# Reading the interface between a minibinder and ZapA

The surface this binder covers is helical: a patch around an exposed phenylalanine, then a long run of leucines and isoleucines flanked by polar and charged side chains. It belongs to the cell division protein ZapA, from the FCB group of bacteria.

Target sequence: MQKYDPDPNTVELEFPEDKPLKVTIYGQEFPLKGKDPEFILKVADFVNEKMMEVGANMPGTTTIDKVAIIAALNIAGELFQLKQDNQSIEEYIQSHSESLIKCIDDRLNIT

Starting binder, a 94-residue helical protein: SDDDPFGDGGGADEEIELEERLKARLVEEFRNLEEDIIAILEDDADEDIFEKIVEEIEELFELLRPLKMPERIFEVLRTLLARVARYREARRRQ

This is the structural model for those sequences.
Amino acid sequence: MQKYDPDPNTVELEFPEDKPLKVTIYGQEFPLKGKDPEFILKVADFVNEKMMEVGANMPGTTTIDKVAIIAALNIAGELFQLKQDNQSIEEYIQSHSESLIKCIDDRLNIT
Amino acid sequence: SDDDPFGDGGGADEEIELEERLKARLVEEFRNLEEDIIAILEDDADEDIFEKIVEEIEELFELLRPLKMPERIFEVLRTLLARVARYREARRRQ
């Protein structure tokens, strides 16, 4: 169980103000600002995990720039695949539901 | 670099895996619904199947929400449920 232990000056944003949020991505700290701090933390965590995964599979001489580019390519690939999968599931449910509705209507003699 | 304290996932990878499981469960539950509706249309099912179908559609709604599926999918499932209900009523009158 790993929990980011908030320092005395790091609190969950119960008071939504425009204060920068410190995030750590691949060992580097960034002060990020935005209107949805919970989402910002989620995105930063996601990018960090992708970069760590890429770096673990690369030679130790690989620069952070190259790790970041490969991580970005992996993220883009996942995004396009997710969009394609979602569209396929939506079309599947929609098409089959409409077919079942038609079958029921035919049995009820509704046209 | 051999020490990976997050071997079985961090927050973002965990969410991706959860989403994939929800999608697989959604497809499986929809197929169950489809089979049950086909069974009522072929007169291969007891009256109890109608309550099962209601529960299956409610389960689908619970799976659709975290996946943030478009409202159109909810609407087509509601329409399907209404049609099943009309079929049930017509069958009772016979």

Every structure and binding effect here comes from computation, with nothing measured. Substitutions are always in the binder, and each variant is compared with its parent, the best design up to that point.

## The binder's first helix

Q: If A12I/I37V were the only difference from the starting design, would predicted binding stay the same?

A: No, it would increase. Ala12 meets only target Phe46, whereas the larger isoleucine also reaches Lys42 and Val43. Val37 keeps the contact with target Leu100. Fuller coverage of the phenylalanine patch is a plausible cause, though neither substitution is tested alone. Both are carried forward.

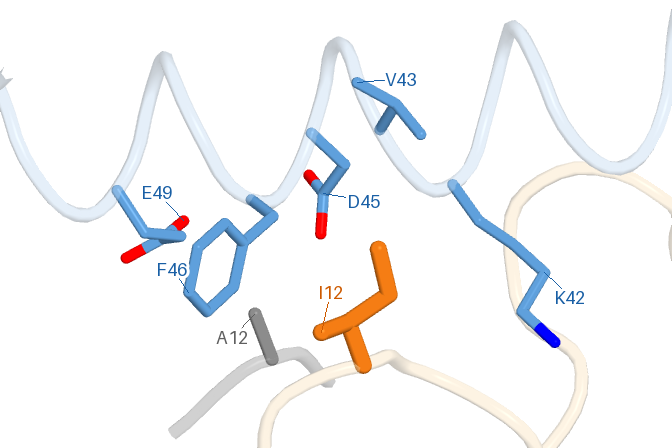
A12I beside target Lys42, Val43 and Phe46, with the old side chain gray, the new one orange and target residues blue. In every panel, a dashed line is a polar contact in that particular model; only those that persist from model to model count as bonds in the text.

Q: Does I12P/F30E favour binding or disfavour it?

A: The prediction disfavours it. Proline, poorly suited to helices, gives up Ile12's hold on the patch. Glu30 keeps the phenylalanine's neighbours, target Tyr92, Ile93 and His96, and hydrogen-bonds to Ser97, but puts a charge on a largely nonpolar surface. Either change could be responsible.

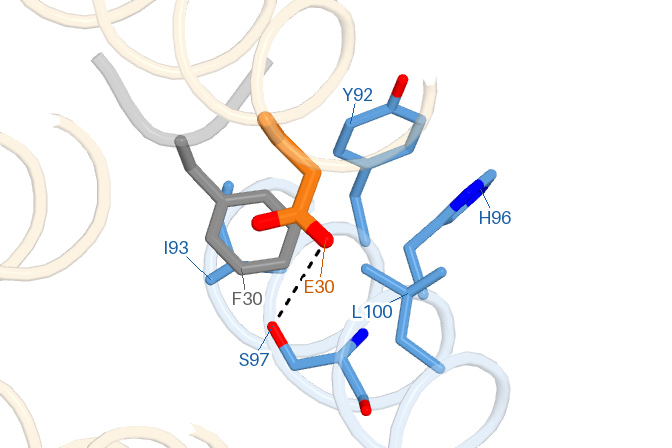
F30E among target Tyr92, Ile93, His96 and Ser97.

Q: Would the binder bind better or worse after F6H/R31Y/L41I?

A: Neither, it is expected to be similar. Binder position 6 makes no lasting contact, and position 31 only grazes target Tyr92. Ile41 reproduces leucine's contacts with target Cys103, Ile104 and Arg107. The parent stays, as it does after any tie.

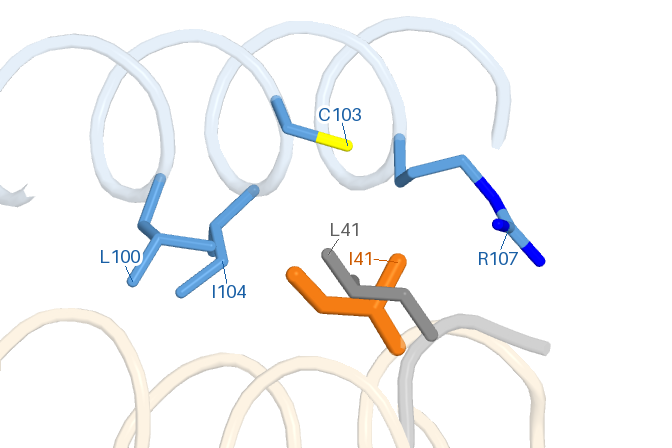
L41I next to target Cys103, Ile104 and Arg107.

## The long helical face

Q: If the parent acquires L41F/R72V, which way does modelled binding move?

A: Probably nowhere. Phe41 covers the same target residues, though the backbone hydrogen bond to Arg107 goes. Val72 loses arginine's salt bridge to target Glu90 and hydrogen bond to Gln94, which suggests these links are dispensable here.

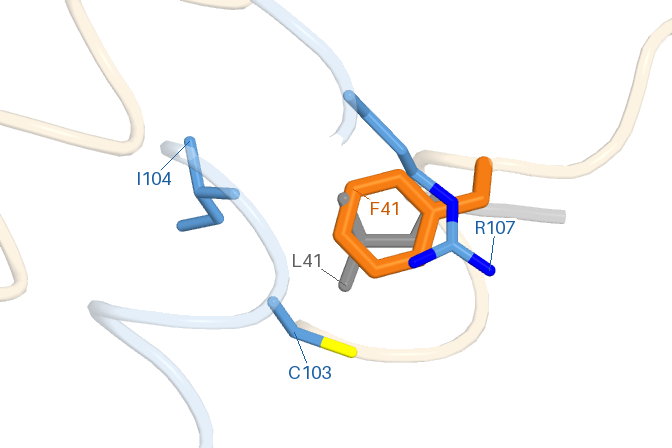
L41F against target Cys103, Ile104 and Arg107.

Q: Does E19K/R83K sacrifice binding strength?

A: Yes, predicted strength falls. Position 19 loses only a faint touch on target Asn86, while Lys83 retains arginine's contacts with target Ile101 and Ile104 and its salt bridge to Asp105. The contacts do not explain the decline.

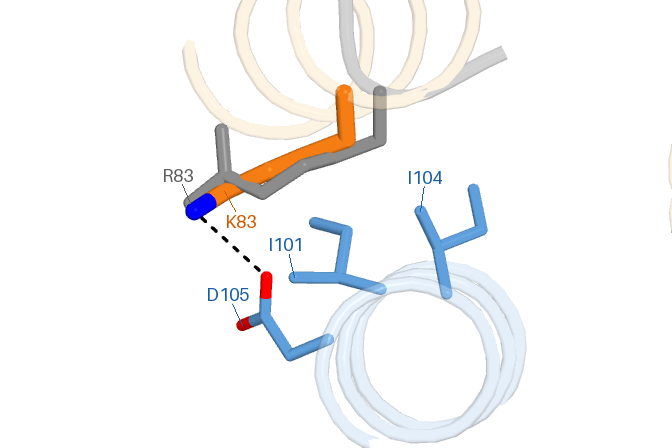
R83K near target Ile101, Ile104 and Asp105.

Q: With I38M/P70L/L80A as the only difference, would computed binding remain the same?

A: Yes, roughly. Shrinking Leu80 to alanine releases target Leu100 but keeps Ile101, while Met38 settles against Leu100, perhaps compensating. Leu70 stays beside target Glu90 and adds a backbone hydrogen bond.

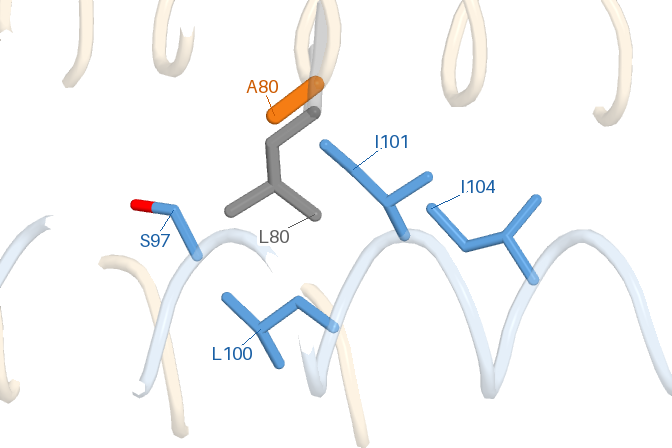
L80A facing target Leu100 and Ile101.

## Charged edges and the binder's third helix

Q: Does D13R/L77I/T79R favour binding or disfavour it?

A: Favours it, by prediction. Asp13 pairs with target Lys50 but sits near Glu78. Arginine instead bridges to Glu49 and Glu53, despite the nearby Lys50, and still rests on Phe46. Ile77 makes firmer contact with target Ile93, and Arg79 keeps threonine's contact with Ile101. Better charge matching may contribute, but the credit is shared. All three enter the new parent.

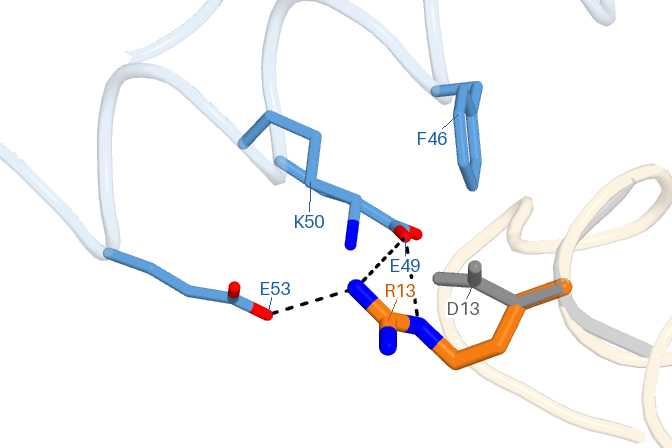
D13R among target Phe46, Glu49, Lys50 and Glu53.

Q: Would binding be better or worse after D43G/M69K?

A: Worse, according to the modelling. Binder position 43 stays off the target. Met69 lies against target Glu90, but lysine, despite its complementary charge, makes no lasting contact. That loss, or a loop loosened by glycine, may be the cost.

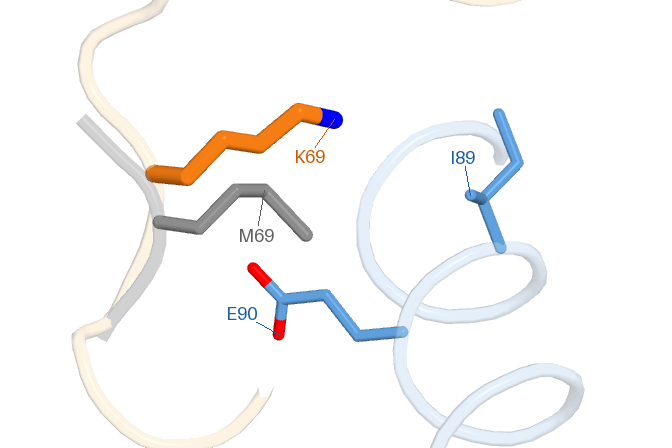
M69K near target Ile89 and Glu90.

Q: Suppose the parent acquires E19Q/M69N/R86Y: where does predicted binding go?

A: Steeply downward. Tyr86 gains contact with target Leu108, but Gln19 and Asn69 are both disengaged. Binder Pro70 and Arg72 also let go of target Glu90, so disruption around this loop may outweigh the gain.

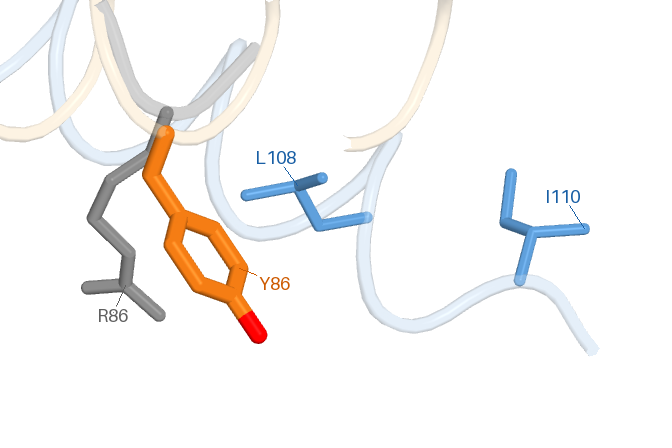
R86Y beside target Leu108 and Ile110.

Q: Does I16H/V76D sacrifice binding strength?

A: Yes, a great deal of the predicted strength. Histidine abandons Ile16's contacts with target Phe46 and Leu82. Asp76 keeps target Gln94 but loses Ser97, and brings a negative charge near Glu98. Both positions lose a branched hydrophobic side chain, and their effects cannot be separated.

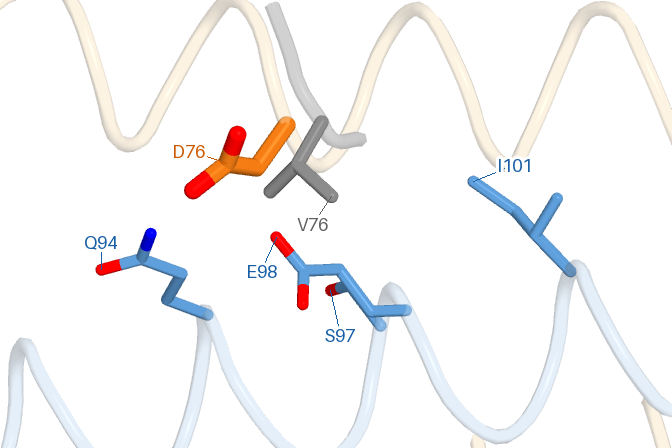
V76D near target Gln94, Ser97 and Glu98.

## The middle of the target helix

Q: If D8A/E19N/K23E were the only change, would expected binding hold steady?

A: No, it would decrease. Binder positions 8 and 19 have little contact to lose. Lys23 hydrogen-bonds to target Asn86, whereas glutamate drops that bond and sits near Asp85, where repulsion is likely. Still, every variant replacing Glu19 has fared worse, so it may matter indirectly.

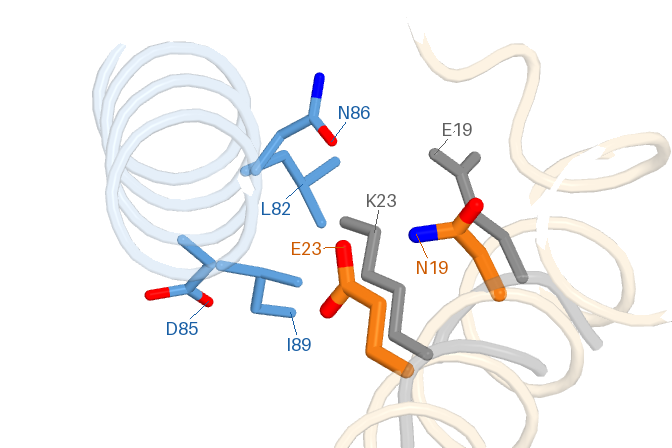
K23E and E19N opposite target Asp85, Asn86 and Ile89.

Q: Does S1N/R31N/L80E favour binding or disfavour it?

A: It is predicted to disfavour it strongly, and the binder no longer has a reliable placement. Ser1 and Arg31 scarcely engage the target in the parent, while Leu80 rests on target Leu100 and Ile101. Burying a charge there is the likeliest problem.

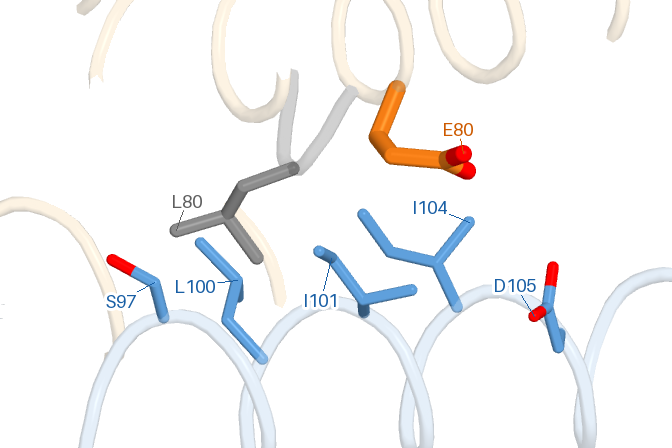
L80E by target Leu100, Ile101 and Ile104.

Q: Would the binder do better or worse with I12Q/E34Q?

A: Worse, the calculation suggests. Gln12 keeps target Phe46 but loses Lys42 and Val43, and nearby salt bridges from binder Arg13 to Glu49 and Glu15 to Lys42 disappear. Gln34 moves its hydrogen bond from target His96 to Tyr92. Either could hurt, though the result fits a preference for isoleucine at 12.

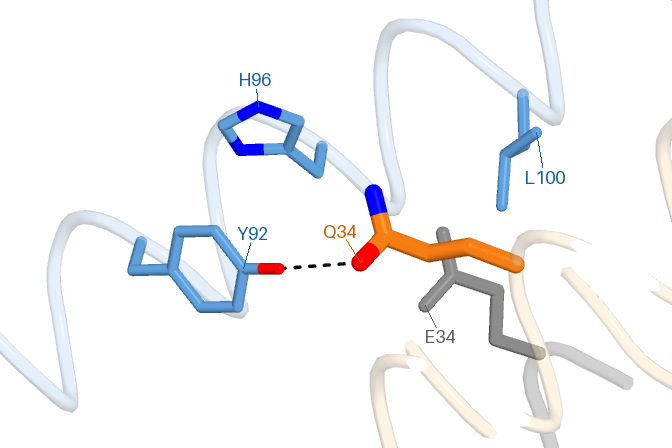
E34Q near target Tyr92, His96 and Leu100.

Q: If the parent takes on P70A/L80K, which direction does computed binding move?

A: Far downward, with the binder's position too uncertain to read new contacts. In the parent, Pro70 meets target Glu90 and Leu80 meets Leu100 and Ile101. Variants with either charge at 80 fare badly while the one with alanine holds level, implying that nonpolar character matters more than size.

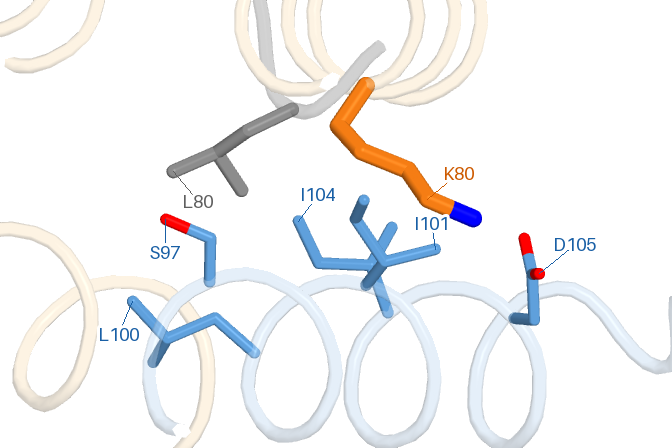
L80K, laid onto the earlier design's pose, by target Leu100 and Ile101.

## Along the margins

Q: Does V54I/R86E sacrifice binding strength?

A: No, predicted strength is preserved. Binder position 54 lies away from the target, and position 86 only brushes target Leu108 with either charge, probably leaving it exposed enough to tolerate the reversal.

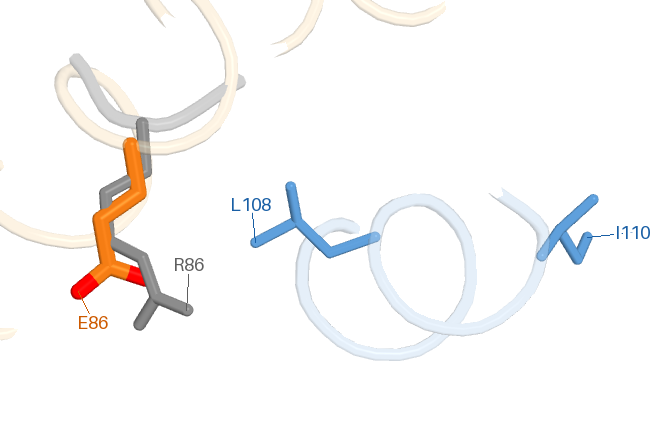
R86E near target Leu108 and Ile110.

Q: With G9P/E34A/R72H alone, would modelled binding be unchanged?

A: No, it would drop. Position 9 stays clear of the target. Ala34 loses glutamate's hydrogen bond to target His96 and most of its contact with Leu100. His72 keeps the bond to target Gln94 but not the bridge to Glu90. Since an earlier variant tolerates losing that bridge, position 34 is the stronger suspect.

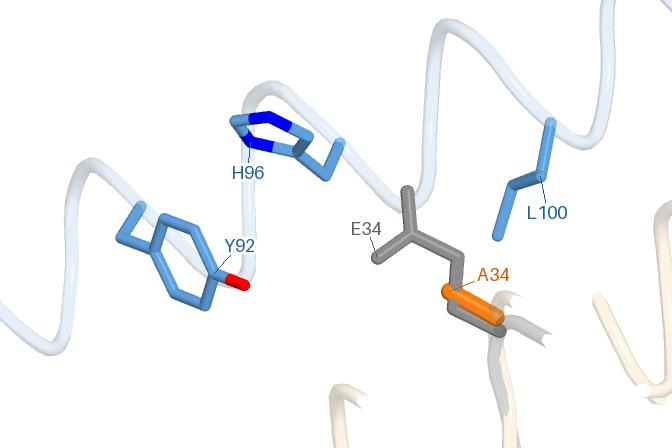
E34A opposite target Tyr92, His96 and Leu100.

Q: Does I73L/I77H favour binding or disfavour it?

A: Neither, the prediction suggests. Leu73 extends from target Glu90 to Ile93 and Gln94, while His77 trades isoleucine's contact with Ile93 for a hydrogen bond to Ser97. The changes may offset each other.

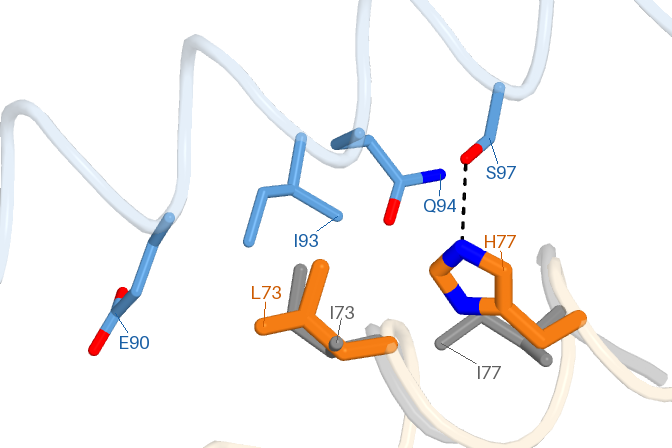
I73L and I77H beside target Glu90, Ile93, Gln94 and Ser97.

## What ZapA wants from a binder

The best design overall carries A12I/D13R/I37V/L77I/T79R. It is predicted to bind better than the start, with a confidently modelled interface.

Final sequence: SDDDPFGDGGGIREEIELEERLKARLVEEFRNLEEDVIAILEDDADEDIFEKIVEEIEELFELLRPLKMPERIFEVIRRLLARVARYREARRRQ

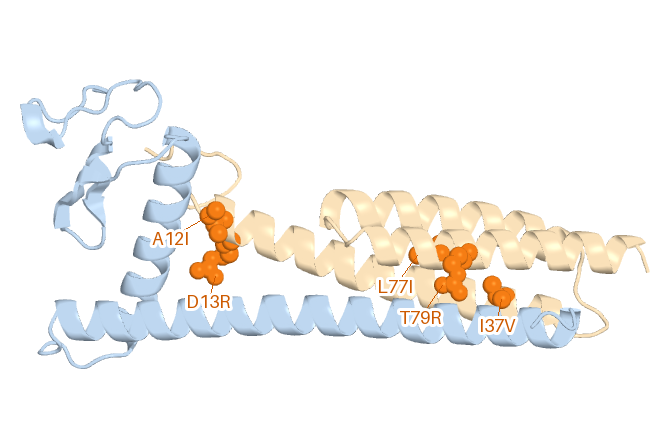
The final complex, with the target pale blue, the binder pale orange and side chains that differ from the start as orange spheres.

At the target's Phe46 patch, the predictions favour branched hydrophobic side chains at binder positions 12 and 16, with Arg13 reaching toward Glu49 and Glu53. Along the target's long helix, they favour keeping binder Phe30 against Tyr92 and Ile93, Val76 against Gln94 and Ser97, and a nonpolar residue at 80 against Leu100 and Ile101. Position 41 accepts several large hydrophobic side chains.

The favoured polar pairings are binder Lys23 with target Asn86, Glu34 with His96, and Arg83 with Asp105. Binder Met69 and Glu19 also appear worth keeping. Because substitutions always come in groups, each preference is an inference. The predictions argue most strongly against a charge at binder position 80, and also against polar replacements at 12, 16 and 69 and acidic ones at 23, 30 and 76.